# Mutating a nanobody against a Rhizobiaceae thermonuclease family protein

The target was a thermonuclease family protein from Rhizobiaceae. Its modelled binding site combined two helical stretches with neighbouring strands and loops.

Target sequence: MPLISLLAGLLAASTFVSPAPALQGLEIASAFETQSFTVIDGDTIRLDDGTRVRLNGFNAPESHKPQCDREAILGNRAKERLEELSATGRTQVMQVPCACKPGTEGTDKCNYGRSCGILTLNGRDAGKILISEGLAVPFICGKDRCPRTPRPWCN

Starting nanobody: EVQLVESGGGLVKPGGSLRLSCAASGFTVSGKLLAWFRQAPGKEREFVSAIDKNDNTYYVDSVKGRFTISRDNAKNSLYLQMNSLRAEDTAVYYCAAKFINPETRPIKVYWGQGTLVTVSS

Backbone model:
Amino acid sequence: MPLISLLAGLLAASTFVSPAPALQGLEIASAFETQSFTVIDGDTIRLDDGTRVRLNGFNAPESHKPQCDREAILGNRAKERLEELSATGRTQVMQVPCACKPGTEGTDKCNYGRSCGILTLNGRDAGKILISEGLAVPFICGKDRCPRTPRPWCN
Amino acid sequence: EVQLVESGGGLVKPGGSLRLSCAASGFTVSGKLLAWFRQAPGKEREFVSAIDKNDNTYYVDSVKGRFTISRDNAKNSLYLQMNSLRAEDTAVYYCAAKFINPETRPIKVYWGQGTLVTVSS
């Protein structure tokens, strides 16, 4: 439903108003009807049943075994930012197939034994948000394999 | 243990006022997303008001100008001042909080048990 058409015929002094306050209230309300999970690092979460989920589409700096101090700092920031976003908005987790050799999903040969998924925050992909804030980089895989993992935080 | 305990409900005449309180324990209310919801008999639970980490406040249209949400960090409590009450405001009111549990680390929503507000002649 495009609100852009409401700009026709308005004076420049007319405010282009953000979505109506009622719409913002409905978005905040939906934050209270979401699934529980734990953030492990900037691109990995754990569900209540213990399942670890690698969030597809991006790579965050490592907070656990960083290659340098800059990566450690950015990794902690990415983790904390994902926690903040998840604690203040509506979250949805959708598990998706991993880009692994057929027959290896669920084993150590695929993604270190993690499931793969997409996390959205108020309908936006969490990876895209972190990338836009400088806390992650794109990481796009093919059907059954991934390119070299991008880690551009240590020179 | 995280707990939210509502109080301040009761019977009030139309046009009257009540102040609901929600005492929190097991976490600090500062910087958290907090809300009031309500559920009238035979209806689904509905959003009433929220206050976010930056103290921005949000209200459903039917209560704007009559209800005020606030947070008191020193008392670790959330409040809902309800003025100009109407029969339609009759419901059980629930306090809710969303945050990262400091001990177990999940991002989770916690709910109180509710307090009954009845607006009747």
């Amino acid at each position: 439903m495009p609100l852009i058409s409401l700009l026709a015929g308005l004076l420049a002094a007319s405010t282009f108003v953000s979505p109506a306050p009622a719409l913002q209230g409905l978005e905040i309300a939906s934050a209270f009807e979401t699934q529980s999970f734990t953030v492990i690092d900037g691109d990995t979460i754990r569900l209540d049943d213990g399942t670890r989920v690698r969030l597809n589409g991006f790579n965050a700096p490592e907070s656990h075994k960083p290659q340098c101090d800059r990566e450690a700092i950015l990794g902690n920031r990415a983790k904390e930012r994902l926690e903040e976003l998840s604690a203040t908005g509506r979250t949805q987790v959708m598990q998706v197939p991993c880009a692994c050799k057929p027959g290896t999903e669920g084993t150590d040969k695929c993604n270190y034994g993690r499931s793969c998924g997409i996390l959205t925050l108020n309908g936006r992909d969490a990876g895209k948000i972190l990338i836009s804030e400088g806390l992650a980089v794109p990481f796009i895989c093919g059907k059954d394999r991934c390119p070299r993992t991008p880690r551009p935080w240590c020179n | 243990e995280v707990q939210l305990v509502e109080s301040g409900g009761g019977l009030v005449k139309p046009g009257g006022s009540l102040r609901l309180s929600c005492a929190a324990s097991g976490f600090t209310v500062s910087g958290k997303l907090l809300a009031w919801f309500r559920q009238a008999p035979g209806k689904e639970r509905e959003f009433v008001s929220a206050i976010d980490k930056n103290d921005n406040t949000y209200y459903v249209d039917s209560v704007k100008g009559r209800f005020t949400i606030s947070r008191d960090n020193a008392k670790n409590s959330l409040y809902l001042q309800m003025n100009s009450l109407r029969a339609e405001d009759t419901a059980v009111y629930y306090c809710a909080a969303k945050f990262i549990n400091p001990e177990t680390r999940p991002i989770k929503v916690y709910w109180g048990q509710g307090t009954l507000v009845t607006v009747s002649s």

All structures and binding effects here were computed, so experiments might show something different. Residues are numbered sequentially along each chain, without an antibody numbering scheme. Each variant was compared with the baseline, the best design up to that point.

## L33A

The binding prediction for L33A was a loss. Leu33, in the binder's CDR1, had rested against target Phe32 and Thr88, whereas alanine only grazed Phe32. Binder Lys53 picked up contact with Thr88, but this apparently could not replace the lost hydrophobic surface. Leucine stayed.

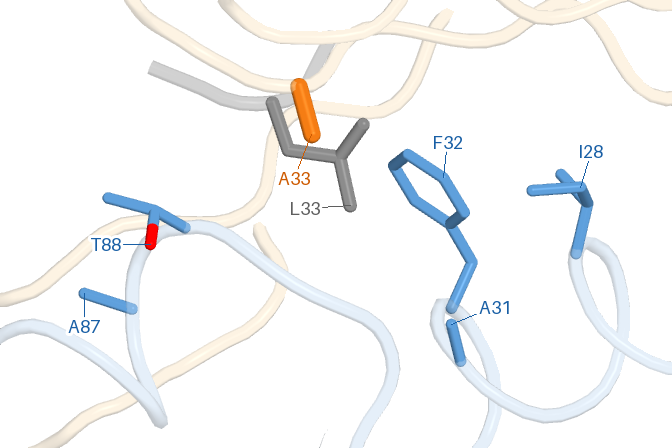
L33A, with the old side chain in gray, the new one in orange and target residues, including Phe32 and Thr88, in blue. In every panel, a dashed line is a polar contact in that particular model; the text counts only contacts that most of the models share.

## K98V

With K98V in CDR3, predicted affinity fell far below the baseline. Lys98 had hydrogen-bonded to target Thr34 and the backbones of Ala31, Ser86 and Gly89, while lying against Ala87. Valine has neither the reach nor a side-chain donor for those bonds, and the variant could not be placed reliably on the target.

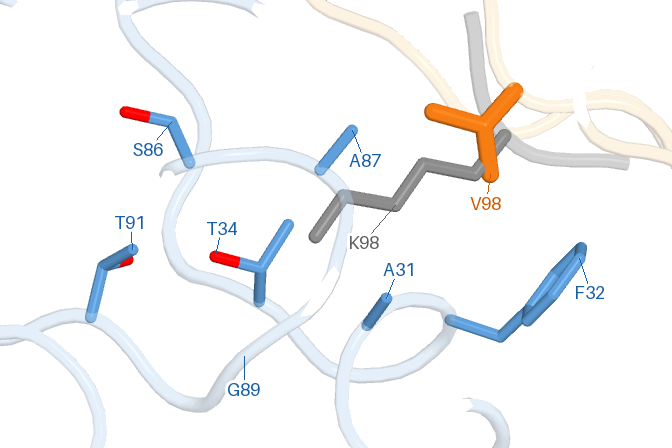
K98V beside target Ala31, Thr34, Ser86 and Gly89.

## K98F

All told, the K98F variant was predicted to bind far more weakly, and its binding mode was uncertain. Phenylalanine offers bulk but cannot donate hydrogen bonds as lysine's ammonium group does, suggesting that filling this space was not enough.

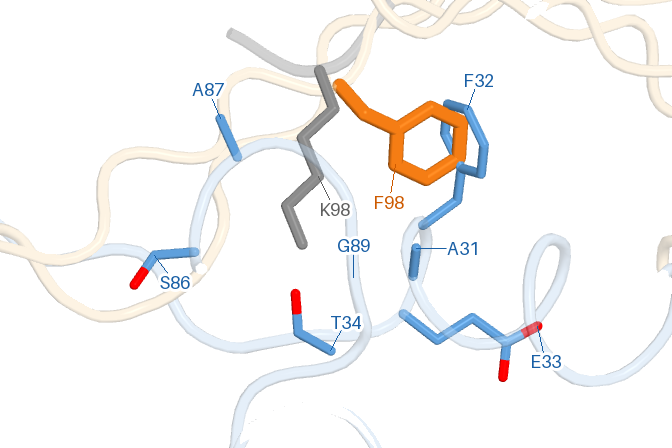
K98F laid onto the baseline pose, near target Thr34, Ser86 and Gly89.

## A35P

A35P, placed in the baseline's CDR1, shifted predicted binding unfavorably. Proline kept alanine's contact with target Phe32, but binder Phe47 lost target Ala29, and binder Lys98 lost its hydrogen bond to target Thr34. Proline's constrained backbone may have disturbed the surrounding fit.

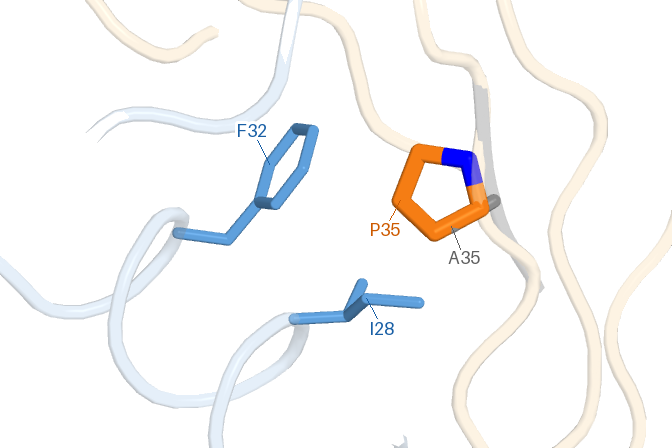
A35P near target Ile28 and Phe32, with the old binder laid onto the new pose.

## I107Y

The computed result for I107Y was a large loss. In CDR3, Ile107 had nestled against target Phe37, Ser86 and Ala87, while its backbone hydrogen-bonded to Ser36 and the backbone of Phe37. No dependable complex emerged with tyrosine, whose ring was perhaps too large to fit while the backbones stayed paired.

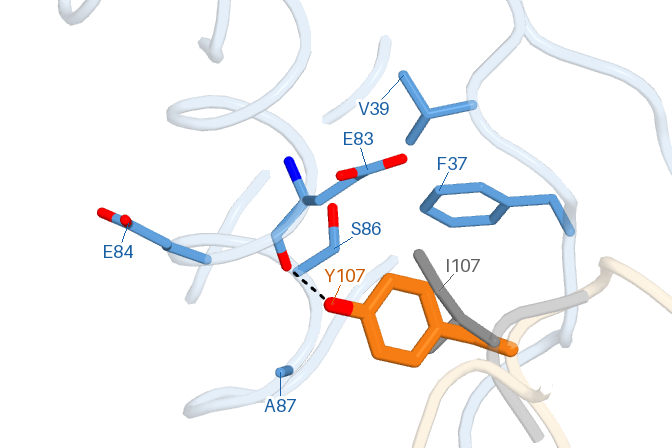
I107Y beside target Phe37, Ser86 and Ala87.

## Y58L

With Y58L in CDR2, predicted affinity roughly matched the baseline. Leucine preserved tyrosine's contact with target Ile28 and reached Gly25, which binder Phe47 gave up. An aromatic ring seemed unnecessary against this helix, but without a clear gain, tyrosine was retained.

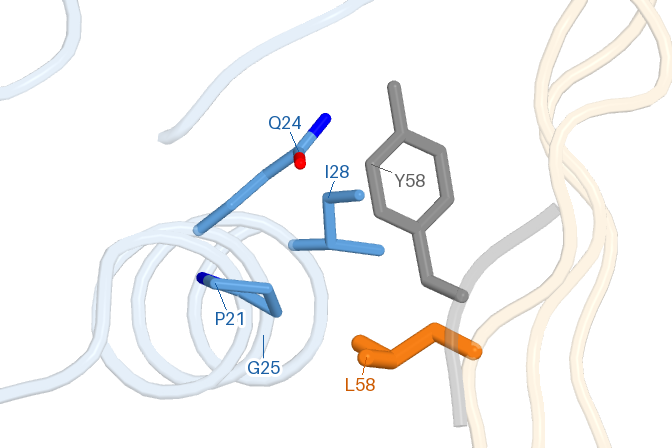
Y58L beside target Gln24, Gly25 and Ile28.

## K108Y

The K108Y variant was expected to bind much more weakly. Lys108 in CDR3 had only leaned on target Ser36, yet its replacement left the complex poorly defined. That modest contact did not explain so large an effect.

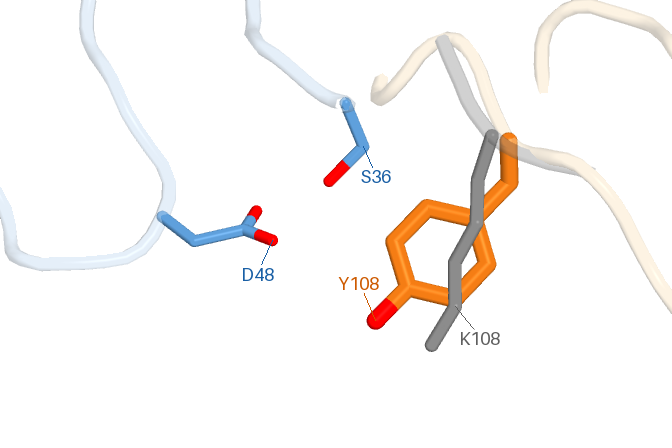
K108Y near target Ser36 and Asp48.

## A50W

Introducing A50W into CDR2 shifted predicted binding sharply for the worse. Alanine had scarcely reached target Ile28, while tryptophan pressed against Phe32 and Arg90. Binder Leu33 gained target Gly89, but binder Phe47 lost target Gly25. Binder Lys98 traded its hydrogen bonds to target Ala31 and Thr34 for bonding to Thr91. The large ring probably made its contacts at the expense of the wider fit.

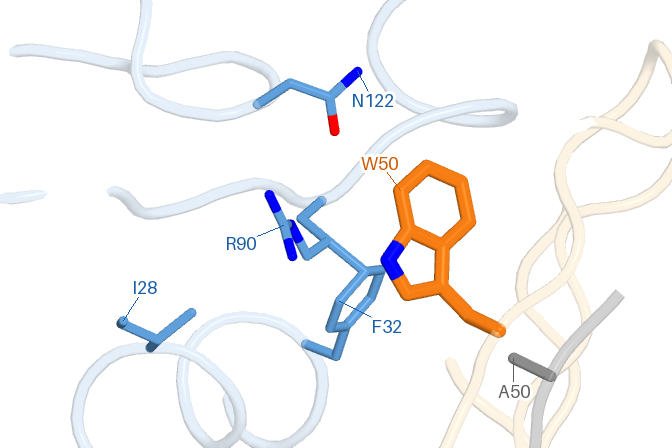
A50W beside target Ile28, Phe32 and Arg90.

## A97V

The binding prediction for A97V was a loss. Both side chains at this CDR3 position only skimmed target Phe32, and contact with target Ala87 passed from binder Ile107 to binder Ile100. The branched valine may have nudged the loop, though the contacts gave no clear cause.

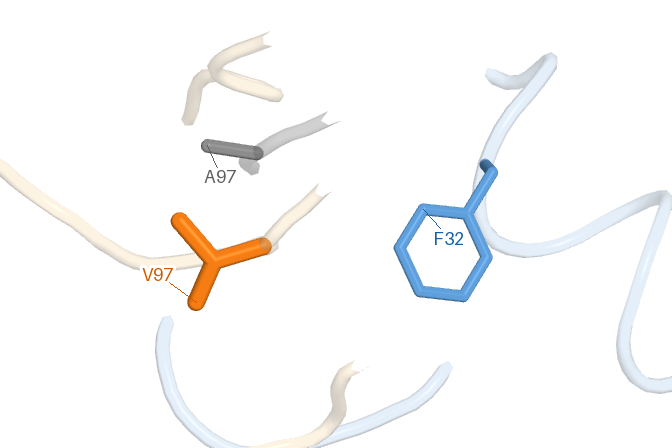
A97V near target Phe32.

## K108F

With K108F, predicted affinity dropped far below the baseline. No trustworthy arrangement replaced the one in which lysine met target Ser36. Since tyrosine had fared similarly, its hydroxyl was unlikely to be the problem. The position may need lysine's charge or flexibility, or may not accommodate a ring.

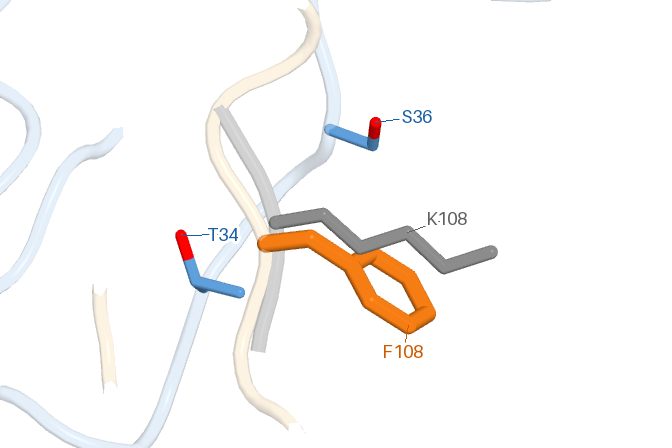
K108F near target Thr34 and Ser36.

## K98N

Overall, the K98N variant was modelled as binding far more weakly, with no reliable placement. Asparagine can donate hydrogen bonds, but it is short and neutral. Together with valine and phenylalanine, it suggested that engaging the target backbone around Ser86 and Gly89 called for a long, positively charged donor.

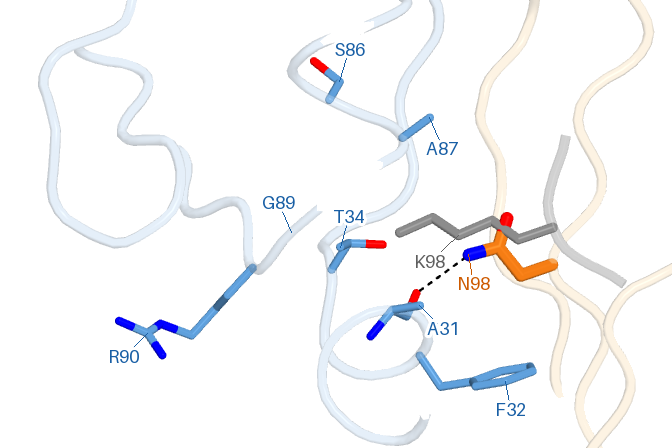
K98N beside target Thr34, Ser86 and Gly89.

## A50M

A50M, placed in the baseline, moved predicted binding in an unfavorable direction. Methionine lay against target Ile28 and Phe32, where alanine had hardly met Ile28. As with tryptophan, added contact brought no benefit, and the milder penalty was consistent with a flexible chain crowding a tight space less.

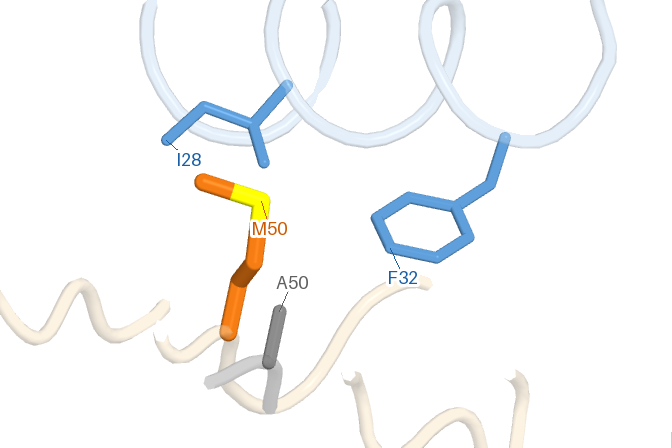
A50M beside target Ile28 and Phe32.

## P106E

The computed result for P106E was a gain. Pro106 in CDR3 had only brushed target Ser36, Phe37 and Thr38. Glutamate settled against Ser36 and hydrogen-bonded to it, while binder Lys64 gained contact with target Pro21. A carboxylate is a good partner for a serine hydroxyl, which may have outweighed the like charge of nearby target Asp48. This variant became the baseline.

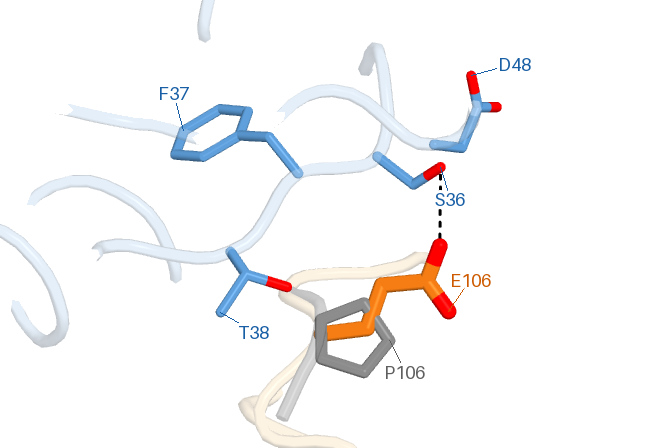
P106E beside target Ser36, Phe37, Thr38 and Asp48.

## L33I

With L33I added, predicted affinity rose above the P106E baseline. Leucine in that design touched target Ile28, Phe32 and Thr88, and so did isoleucine, so the contacts alone did not explain the gain. Given the loss with alanine, the patch appeared to favor hydrophobic bulk, with isoleucine's branching perhaps fitting better. The mutation was carried forward.

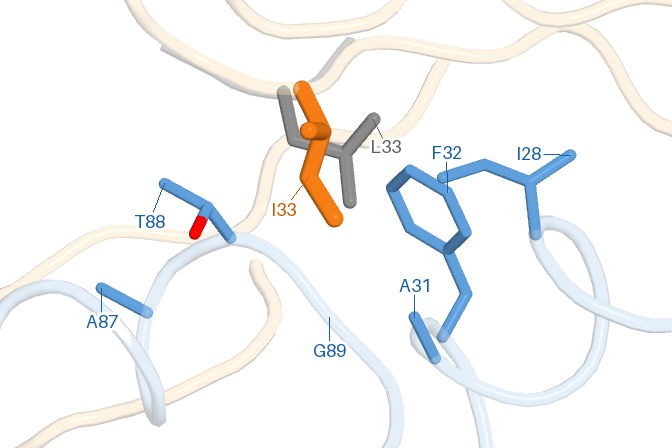
L33I beside target Ile28, Phe32 and Thr88.

## F99V

All told, the F99V variant was predicted to bind more strongly. Phe99 in CDR3 had made glancing contact with target Ala87, valine made no consistent contact, and binder Lys98 lost its hydrogen bond to the backbone of target Ala31. None of this accounted for the gain, which might have come from the loop's own shape. F99V joined P106E and L33I in the baseline.

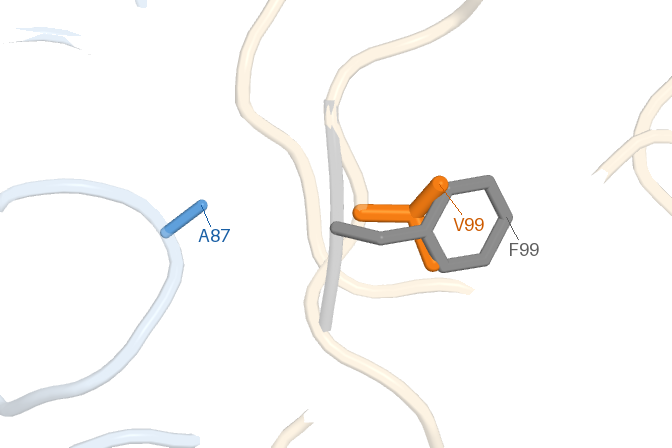
F99V near target Ala87.

## E106H

Placing E106H in the baseline weakened predicted binding. Histidine lost glutamate's hydrogen bond to target Ser36 and sat only loosely by Ser36, Phe37, Thr38 and Asp48. The backbone of binder Ile107 gained a bond to Ser36, apparently without making up the difference. Glutamate stayed, its hydrogen bond seemingly worth more than relief from the nearby negative charge.

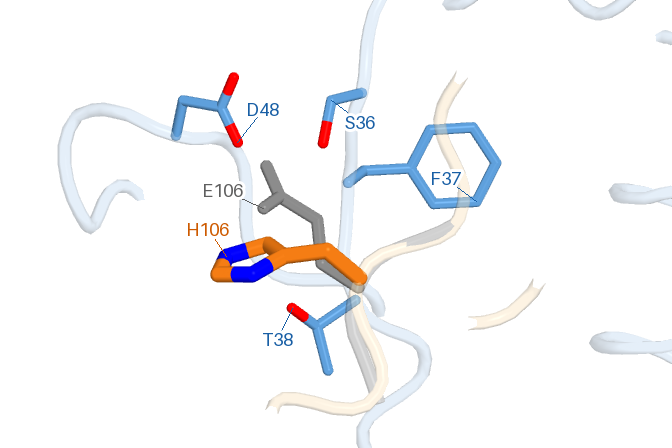
E106H beside target Ser36, Phe37, Thr38 and Asp48.

## I107D

The binding prediction for I107D was a large loss. Isoleucine had paired its backbone with target Phe37 and fitted against Phe37, Glu83, Ser86 and Ala87, whereas the aspartate variant had no convincing bound position. Burying a carboxylate near Glu83 would probably be costly, as would losing the hydrophobic contact. Isoleucine was kept.

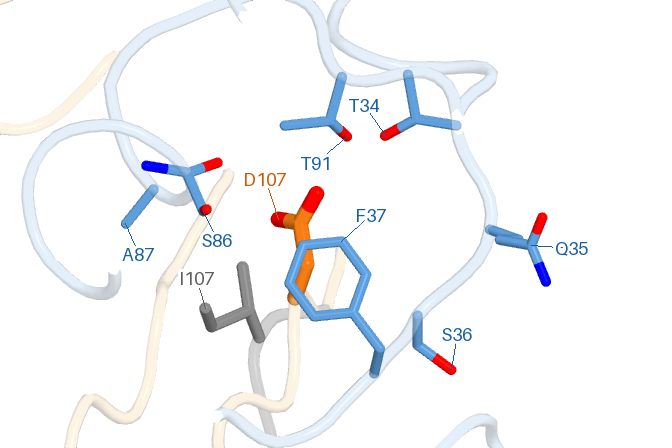
I107D laid onto the baseline pose, near target Phe37, Ser86 and Ala87.

## The resulting design and the target's preferences

The best design carried L33I, F99V and P106E. It was predicted to bind far better than the starting nanobody, and its interface was modelled with confidence.

Final nanobody: EVQLVESGGGLVKPGGSLRLSCAASGFTVSGKILAWFRQAPGKEREFVSAIDKNDNTYYVDSVKGRFTISRDNAKNSLYLQMNSLRAEDTAVYYCAAKVINPETREIKVYWGQGTLVTVSS

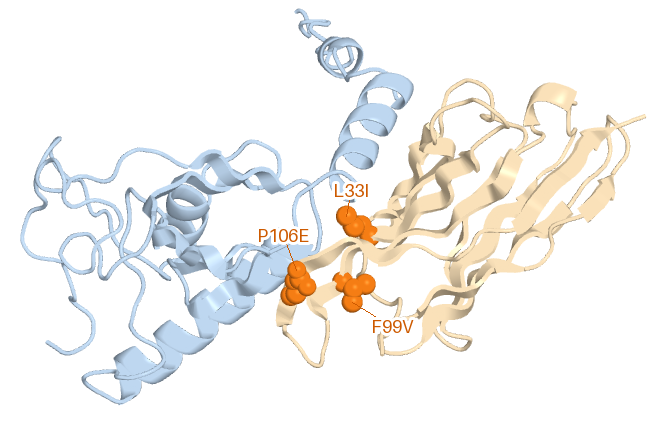
The whole final complex, with the target in pale blue, the binder in pale orange and the L33I, F99V and P106E side chains as orange spheres.

The predictions favored a hydrophobic surround for target Phe32, supplied by binder Ile33, Ala35, Phe37, Ala96 and Val109. Nearby, they preferred alanine at binder positions 35, 50 and 97, while either tyrosine or leucine at 58 could cover target Ile28.

In CDR3, they favored lysine at 98 for hydrogen bonds to target Thr34, Thr91 and the backbones of Ser86 and Gly89. Position 107 suited a branched, nonpolar isoleucine, its backbone paired with target Phe37. Glutamate at 106 supplied a hydrogen bond to target Ser36, while valine at 99 and lysine at 108 were preferred for less evident reasons. Binder Arg105 formed a salt bridge with target Glu83, though its contribution was never tested.

The changes to avoid, according to the predictions, were replacing binder Lys98, putting an aromatic ring at 107 or 108, placing an acid at 107, trimming 33 to alanine, introducing proline at 35, and enlarging 50 or 97.